# Charge and shape in a minibinder for a DUF7674 protein

A leucine flanked by aspartates was the most distinctive residue of the binding site on this DUF7674 domain-containing protein from Bacillota. It sat at the start of an acidic loop, beside helices bearing both nonpolar and charged side chains.

Target sequence: MNKDNAIENYLKKVPEIQEQFLLRCKDSLIDNTDGAYVVWSLGLVPCIIENMKKYESNKDMLIRTFEFFEEMATSDEEVRELLLYSVLEKLGDDKDILNTSMSLMGENTLKYSKQVENFFGR

Starting binder, 94 residues: MERFGKALITIRRPKLPPKDPNSPDQFAQIEIKDLETGKEYKILVYFKDGKWSYRTNPNFDLNDPKVRKIADEIYEAAKKGDKKKIIELALKIV

A model of the two together, with the target as the first chain:
């Protein structure tokens, strides 16, 4: 897994998000030429946050989503930075979303989430 | 998203400092909803292949010179991170 193929690997692990993700990308002016941070930050992660607001209905896919985040957290520097700057930055914007996220996070994801929260003083 | 007069304006951009200021991972997305008409105006400002560019949705009709000028100015303000200027310009489209 690398920064550029991370989205394909995620969609293989969580295929049920694909329709929602493609619709969001269309509405957000995202296309196939955009880099990983645009795709994740503006496309994918907002879909994940939306699904977390209906946690009980989406529990299985969210568990697999946070398993994938733990894979990213234990990957090389480029993939870890994608997790920090596109995912963990956004999960901390809402206290209820962050609390739900922290219950799903693996050890390394949680460590990085706390670092991000300390940086923003929140 | 915040209400500014007749508009709802959302600005989405990275908040953590970029590792590489010239990275293709830099972006700003601006969504402007005209509360009177319900029309949405969307601009995505992005850096790719050593170059800043932007795209708009069809409601931002770039064939209209006045609209194109506003889009160009929002683009320049977004590259500078000037949120106050982006909001001022966004209000001109509604």
């Amino acid at each position: 897994m690398n920064k550029d193929n991370a989205i394909e690997n995620y969609l293989k692990k969580v295929p049920e998000i694909q329709e929602q993700f493609l619709l969001r990308c269309k509405d957000s002016l995202i296309d196939n030429t955009d880099g990983a941070y645009v795709v994740w930050s503006l496309g994918l992660v907002p879909c994940i946050i939306e699904n977390m607001k209906k946690y009980e209905s989406n529990k299985d896919m969210l568990i697999r989503t946070f398993e994938f985040f733990e894979e990213m957290a234990t990957s090389d520097e480029e993939v870890r930075e994608l997790l920090l700057y596109s995912v963990l930055e956004k999960l901390g914007d809402d206290k209820d979303i962050l609390n739900t996220s922290m219950s799903l996070m693996g050890e390394n994801t949680l460590k990085y989430s706390k670092q991000v929260e300390n940086f923003f003083g929140r | 998203m915040e209400r500014f007069g007749k508009a709802l304006i959302t600005i989405r951009r990275p908040k953590l400092p970029p590792k590489d200021p010239n990275s293709p991972d830099q972006f700003a997305q601006i969504e402007i909803k005209d509360l009177e008409t319900g029309k949405e105006y969307k601009i995505l400002v992005y850096f790719k292949d050593g170059k800043w560019s932007y795209r708009t949705n069809p409601n931002f009709d770039l064939n209209d010179p006045k609209v194109r000028k506003i889009a160009d100015e929002i683009y320049e303000a977004a590259k500078k991170g000037d949120k106050k200027k982006i909001i001022e310009l966004a209000l001109k489209i509604v």

The starting binder faced the acidic loop and its neighboring helices with its strands, while a long binder loop reached the target's Tyr85, Glu89, Phe119 and Phe120. All structures and binding outcomes were computed, not measured. Each design was compared with the parent sequence, meaning the best one up to that point.

## Pro24Asp

Pro24Asp was predicted to strengthen binding. The proline, in the binder's long loop, had made no lasting contact. Aspartate formed a salt bridge with target Lys3 and lay against target Tyr37, probably giving the loop an extra anchor. The substitution was carried forward.

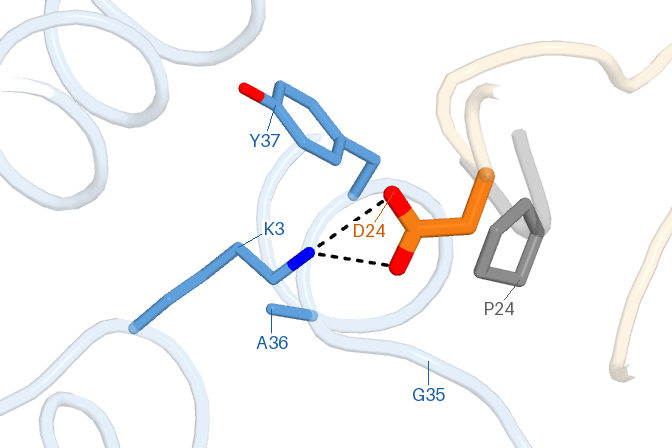
Pro24Asp, with the old side chain in gray, the new one in orange, and target Lys3, Gly35, Ala36 and Tyr37 in blue. Dashes in these pictures mark polar contacts in a single prediction; the description keeps to bonds found in a majority of the models.

## Lys42Phe

With Lys42Phe, predicted affinity decreased. On binder strand 4, the lysine had touched target Leu29 and held Asp27 through a salt bridge and a hydrogen bond to its backbone. Phenylalanine, capable of neither bond, met target Ser28, Ile30 and Leu42 in a different binding arrangement, which apparently did not repay the loss.

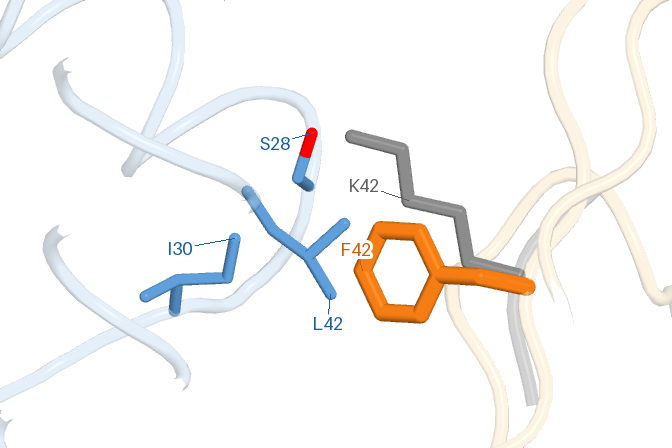
Lys42Phe near target Ser28, Ile30 and Leu42, with the old binder superimposed on the new pose.

## Asn57Gln

Asn57Gln scored far below the parent sequence. The loop asparagine had only grazed target Leu29, yet adding one methylene group left the binder without a reliable placement. The contacts did not explain so large an effect.

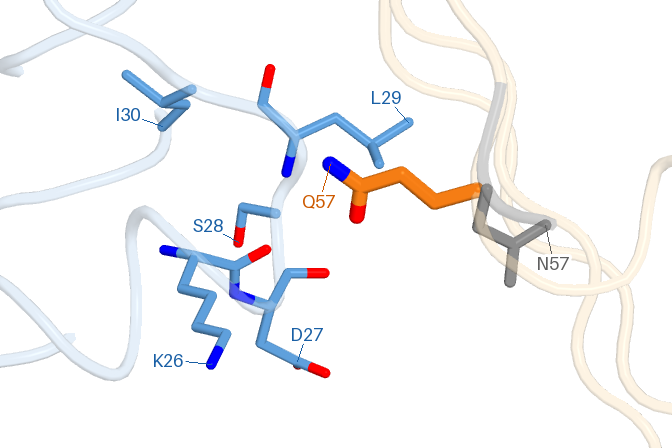
Asn57Gln overlaid on the earlier pose, beside target residues Lys26 to Ile30.

## Lys42His/Ile43Trp

The pair Lys42His/Ile43Trp ranked far worse, and the complex could not be modelled with confidence. On strand 4, it replaced the lysine bonded to target Asp27 and enlarged a residue that had scarcely reached target Leu29. Either change could have been responsible.

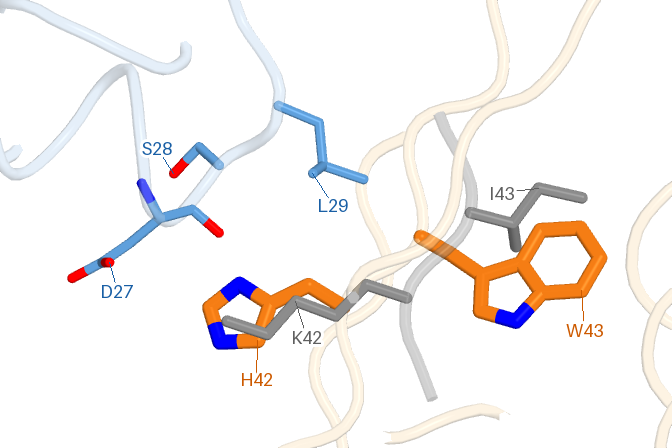
Lys42His/Ile43Trp with target Asp27, Ser28 and Leu29.

## Lys42Arg

Lys42Arg was computed to be strongly unfavorable, with no dependable binding mode. Arginine kept the positive charge, so charge alone seemed insufficient opposite target Asp27. Lysine's compact ammonium group may have reached both carboxylate and backbone more easily than a broad guanidinium could.

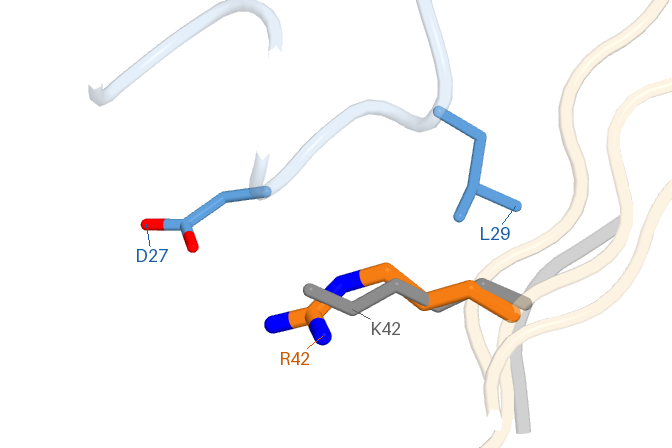
Lys42Arg beside target Asp27 and Leu29.

## Leu16Glu

Predicted affinity fell sharply with Leu16Glu, and the binder's position became uncertain. The loop leucine had nestled among target Tyr85, Glu89, Phe119 and Phe120, its backbone hydrogen-bonded to Glu89. A carboxylate there would presumably be costly to strip of water and be repelled by Glu89.

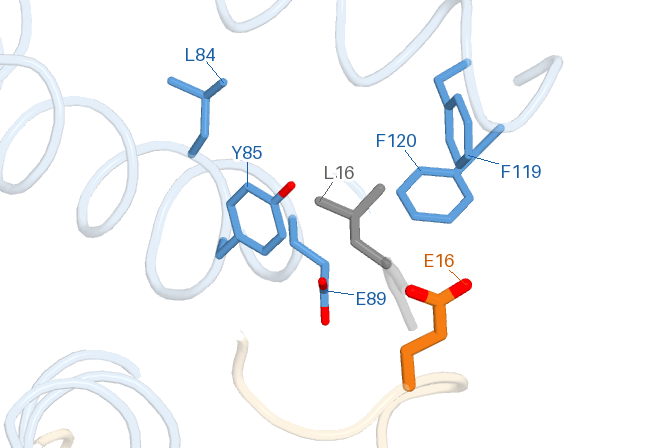
Leu16Glu overlaid on the earlier pose, among target Tyr85, Glu89, Phe119 and Phe120.

## Tyr46His

Tyr46His scored above the parent sequence. The strand 4 tyrosine had hardly engaged target Asp34, whereas the smaller histidine rested against it and formed a hydrogen bond, a likely source of the gain. Binder Leu44, Lys48 and Arg55 also added contacts with target Ile30, Gly35 and Thr33, respectively. His46 joined Asp24 in the parent sequence.

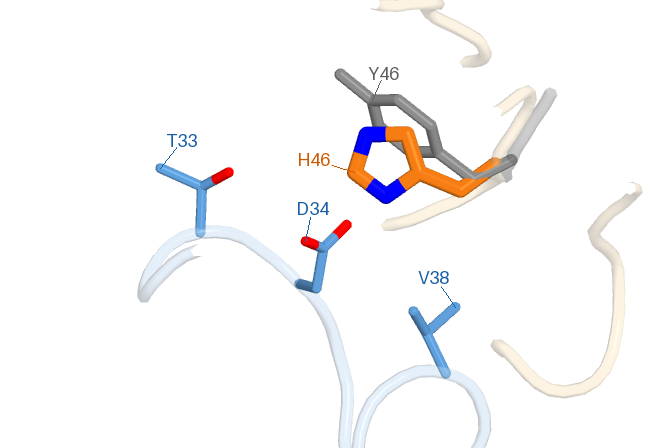
Tyr46His with target Thr33, Asp34 and Val38.

## Thr10Glu

Thr10Glu was predicted to weaken binding. Neither side chain at this strand 2 position touched the target consistently, so the contacts offered no explanation.

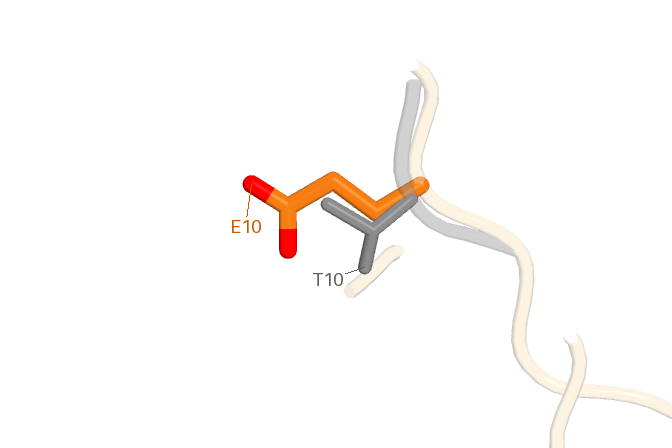
Thr10Glu, with no target residue near enough to be shown.

## Leu16Tyr/Thr56Trp

The Leu16Tyr/Thr56Trp design ranked worse. Tyrosine still met target Tyr85 and Glu89 and reached Tyr37, but gave up Phe119, Phe120 and the backbone hydrogen bond to Glu89. On strand 5, tryptophan merely brushed target Leu29, as threonine had. Binder Asp24 left target Tyr37, and hydrogen bonds to target Thr33 disappeared. A poor fit of the larger residue at 16 was plausible but not isolated.

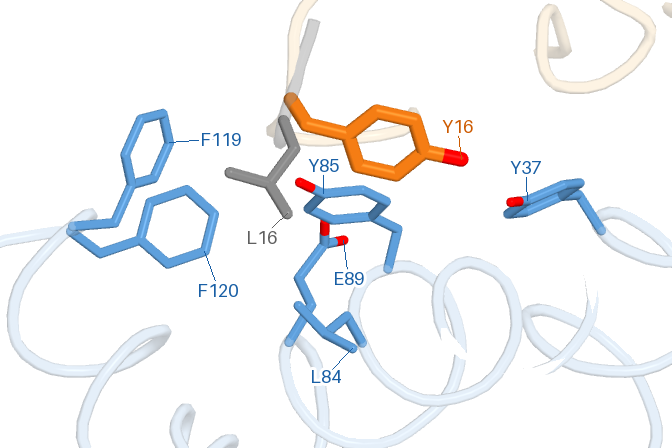
Leu16Tyr among target Tyr37, Tyr85, Glu89, Phe119 and Phe120.

## Arg13Lys/Gln29Trp

Arg13Lys/Gln29Trp greatly decreased predicted affinity. Binder loop position 13 stayed at the fringe of target Glu89. On strand 3, tryptophan lay against target Ser28 and Leu42 but lacked glutamine's hydrogen bond to the Ser28 backbone. Binder Leu16, Asp24 and Leu44 also lost contacts, perhaps displaced by the bulky ring, although the two substitutions were not separated.

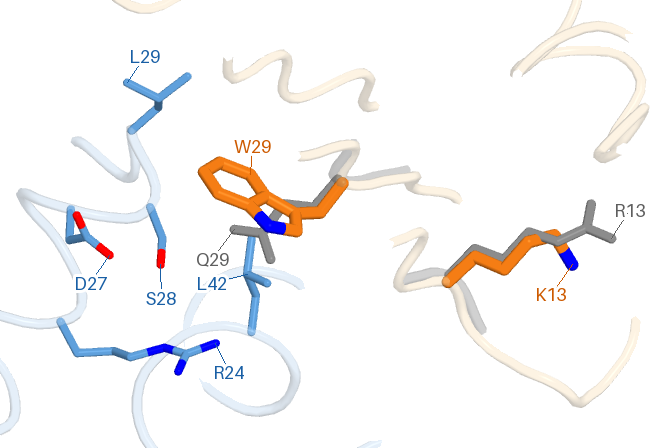
Arg13Lys/Gln29Trp with target Arg24, Asp27, Ser28, Leu29 and Leu42.

## Ile43Met/His46Lys

Together, Ile43Met/His46Lys were computed to be favorable. Lysine replaced histidine's hydrogen bond to target Asp34 with a salt bridge, while methionine, like isoleucine, only skimmed target Leu29. Binder Gln29 lost its bond to the backbone of target Ser28. A full positive charge facing the acidic loop was the likelier benefit, but neither strand 4 substitution was tested alone. Both were kept.

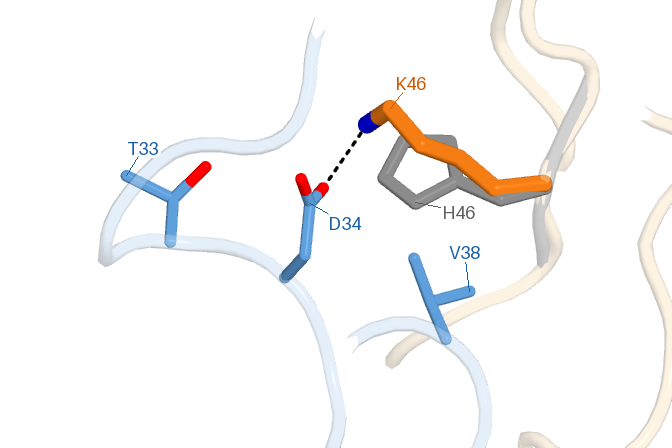
His46Lys with target Thr33, Asp34 and Val38.

## Lys42His

On its own, Lys42His scored far below the new parent sequence. Histidine, shorter and mostly neutral, retained the hydrogen bond to the backbone of target Asp27 but not the salt bridge. Binder Pro17 gained contact with target Phe119, and binder Asp24 lost a hydrogen bond to the backbone of target Ala36. Alongside phenylalanine and arginine, this suggested that position 42 needed both lysine's charge and its shape.

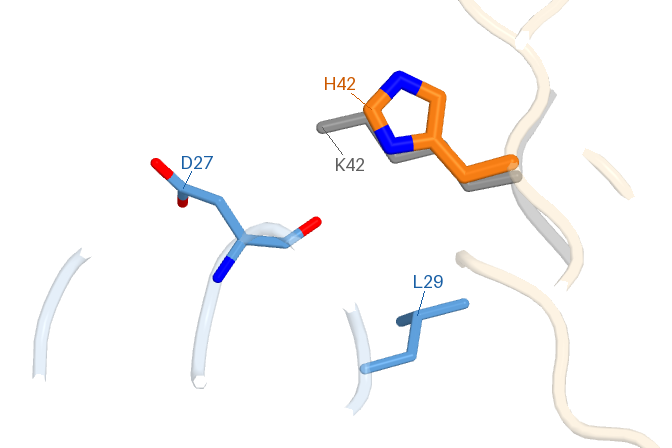
Lys42His beside target Asp27 and Leu29.

## Phe27Met

Phe27Met was predicted to weaken binding severely, and no trustworthy complex emerged. From strand 3, the phenylalanine had covered target Tyr37, Val38, Ser41 and Leu42. Methionine was also nonpolar, but its flexible chain probably could not replace a broad, rigid ring on this helical surface.

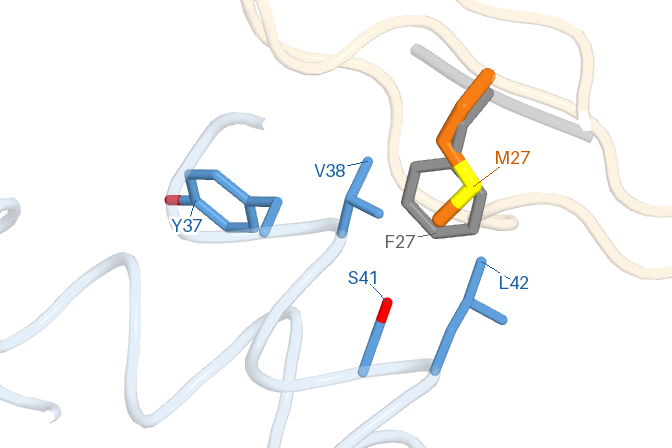
Phe27Met against target Tyr37, Val38, Ser41 and Leu42.

## Arg13Asn/Phe27Asn

Arg13Asn/Phe27Asn ranked far worse than the parent sequence. The small, polar Asn27 reached only Val38 of that target patch, and position 13 lost its marginal contact with target Glu89. Binder Arg12, Asp24 and Leu44 parted from target Leu42, Lys3 and Ile30, respectively. The result fitted a need for the ring, though Arg13Asn may have contributed.

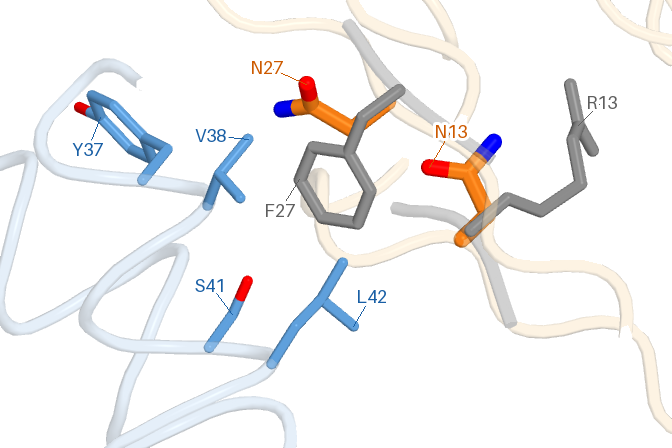
Arg13Asn/Phe27Asn with target Tyr37, Val38, Ser41 and Leu42.

## Gln29Val/Arg55Asn

A large decrease in predicted affinity followed Gln29Val/Arg55Asn. Valine still touched target Leu42 but could not hydrogen-bond to Ser28. On strand 5, asparagine kept arginine's contacts with target Leu29, but a hydrogen bond to Asp31 replaced the salt bridges to Asp31 and Asp34 and the bond to Thr33. Binder Lys46 gained a bridge to target Asp31, while binder Arg12 and Phe27 lost some packing. Both substitutions removed polar contacts, so either may have mattered.

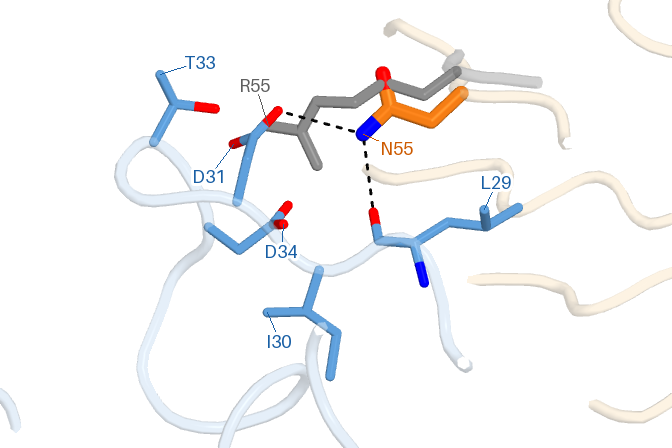
Arg55Asn facing target Leu29, Ile30, Asp31, Thr33 and Asp34.

## Pro14Gly

Pro14Gly was computed to be highly unfavorable. The loop proline had made little contact with target Glu89, but without it the adjacent binder Lys15 lost its backbone hydrogen bond to Glu89 and its salt bridge to target Asp93. Lys15 also moved away from the like-charged target Arg122. Proline had probably held the loop in a shape that flexible glycine did not maintain.

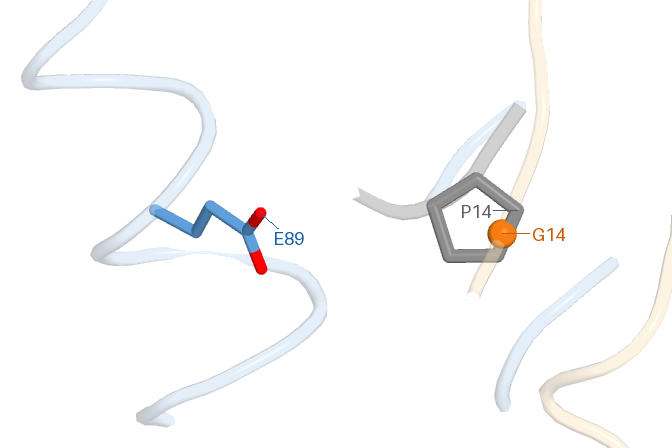
Pro14Gly near target Glu89.

## Lys46Arg/Arg55Glu

The Lys46Arg/Arg55Glu design scored far below the parent sequence. Arg46 bridged target Asp31 and Asp34 and bonded to the Leu29 backbone, taking over much of Arg55's role. Glu55, however, put a negative charge beside Asp31, and binder Lys48 traded packing with target Asp34 and Gly35 for a hydrogen bond to Thr33. Repulsion was a likely cause, though it was not tested separately.

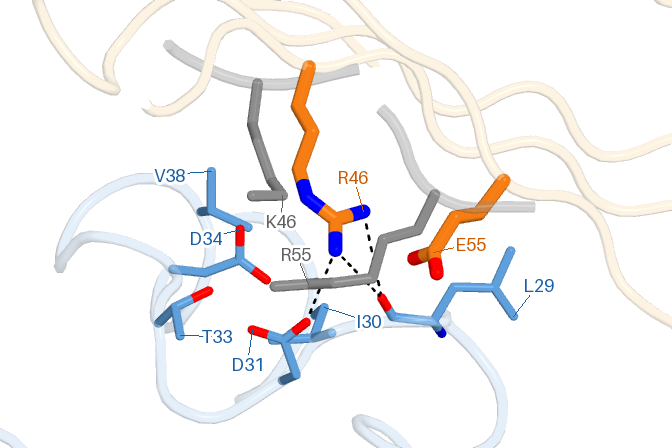
Lys46Arg/Arg55Glu with target Leu29, Asp31, Thr33 and Asp34.

## Ser23Tyr

Ser23Tyr was predicted to weaken binding greatly. Neither loop residue made a stable contact, but binder Asp24 lost its bonds to target Lys3 and Ala36, and binder Phe27 withdrew from target Tyr37. The larger side chain may have distorted the loop.

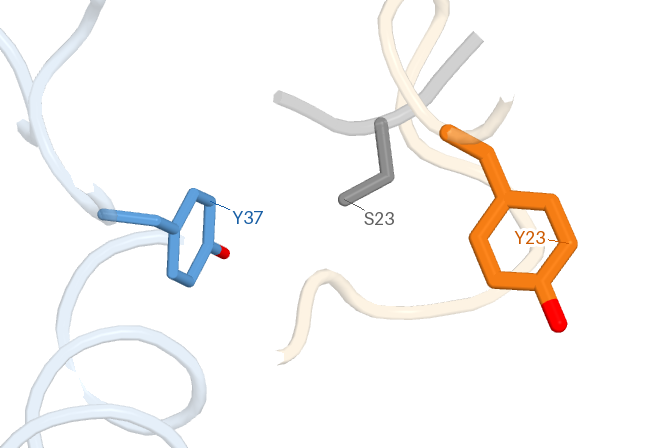
Ser23Tyr near target Tyr37.

## Pro24Asp/Ile43Met/Tyr46Lys

The best design overall carried Pro24Asp/Ile43Met/Tyr46Lys. It ranked far better than the starting binder, and its interface was predicted with confidence.

Final sequence: MERFGKALITIRRPKLPPKDPNSDDQFAQIEIKDLETGKEYKMLVKFKDGKWSYRTNPNFDLNDPKVRKIADEIYEAAKKGDKKKIIELALKIV

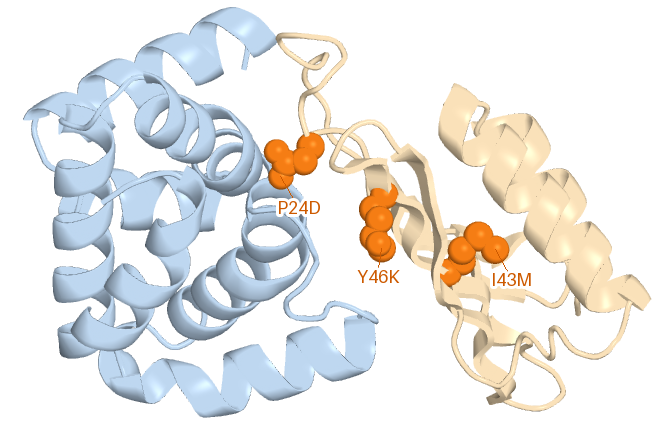
The final complex, with the target in pale blue, the binder in pale orange, and the substituted Asp24, Met43 and Lys46 side chains as orange spheres.

## What this target wanted from a binder

The predictions favored positive side chains along the target's aspartates: lysine at binder position 42 for Asp27, lysine at 46 for Asp34, and arginine at 55 for Asp31 and Asp34. An aspartate at binder position 24 complemented target Lys3. They also favored two nonpolar anchors, the ring of binder Phe27 on the target helix from Tyr37 to Leu42, and the aliphatic binder Leu16 among target Tyr85, Phe119 and Phe120. Binder Gln29 supplied a hydrogen bond to target Ser28, although it was varied only in pairs.

The predictions disfavored negative charge at binder positions 10 and 16, and probably at 55, as well as every replacement tried for Lys42 or Phe27, even chemically similar ones. They also favored leaving binder Pro14, Ser23 and Asn57 alone. These loop residues had little or no contact with the target, but may have positioned the residues that did.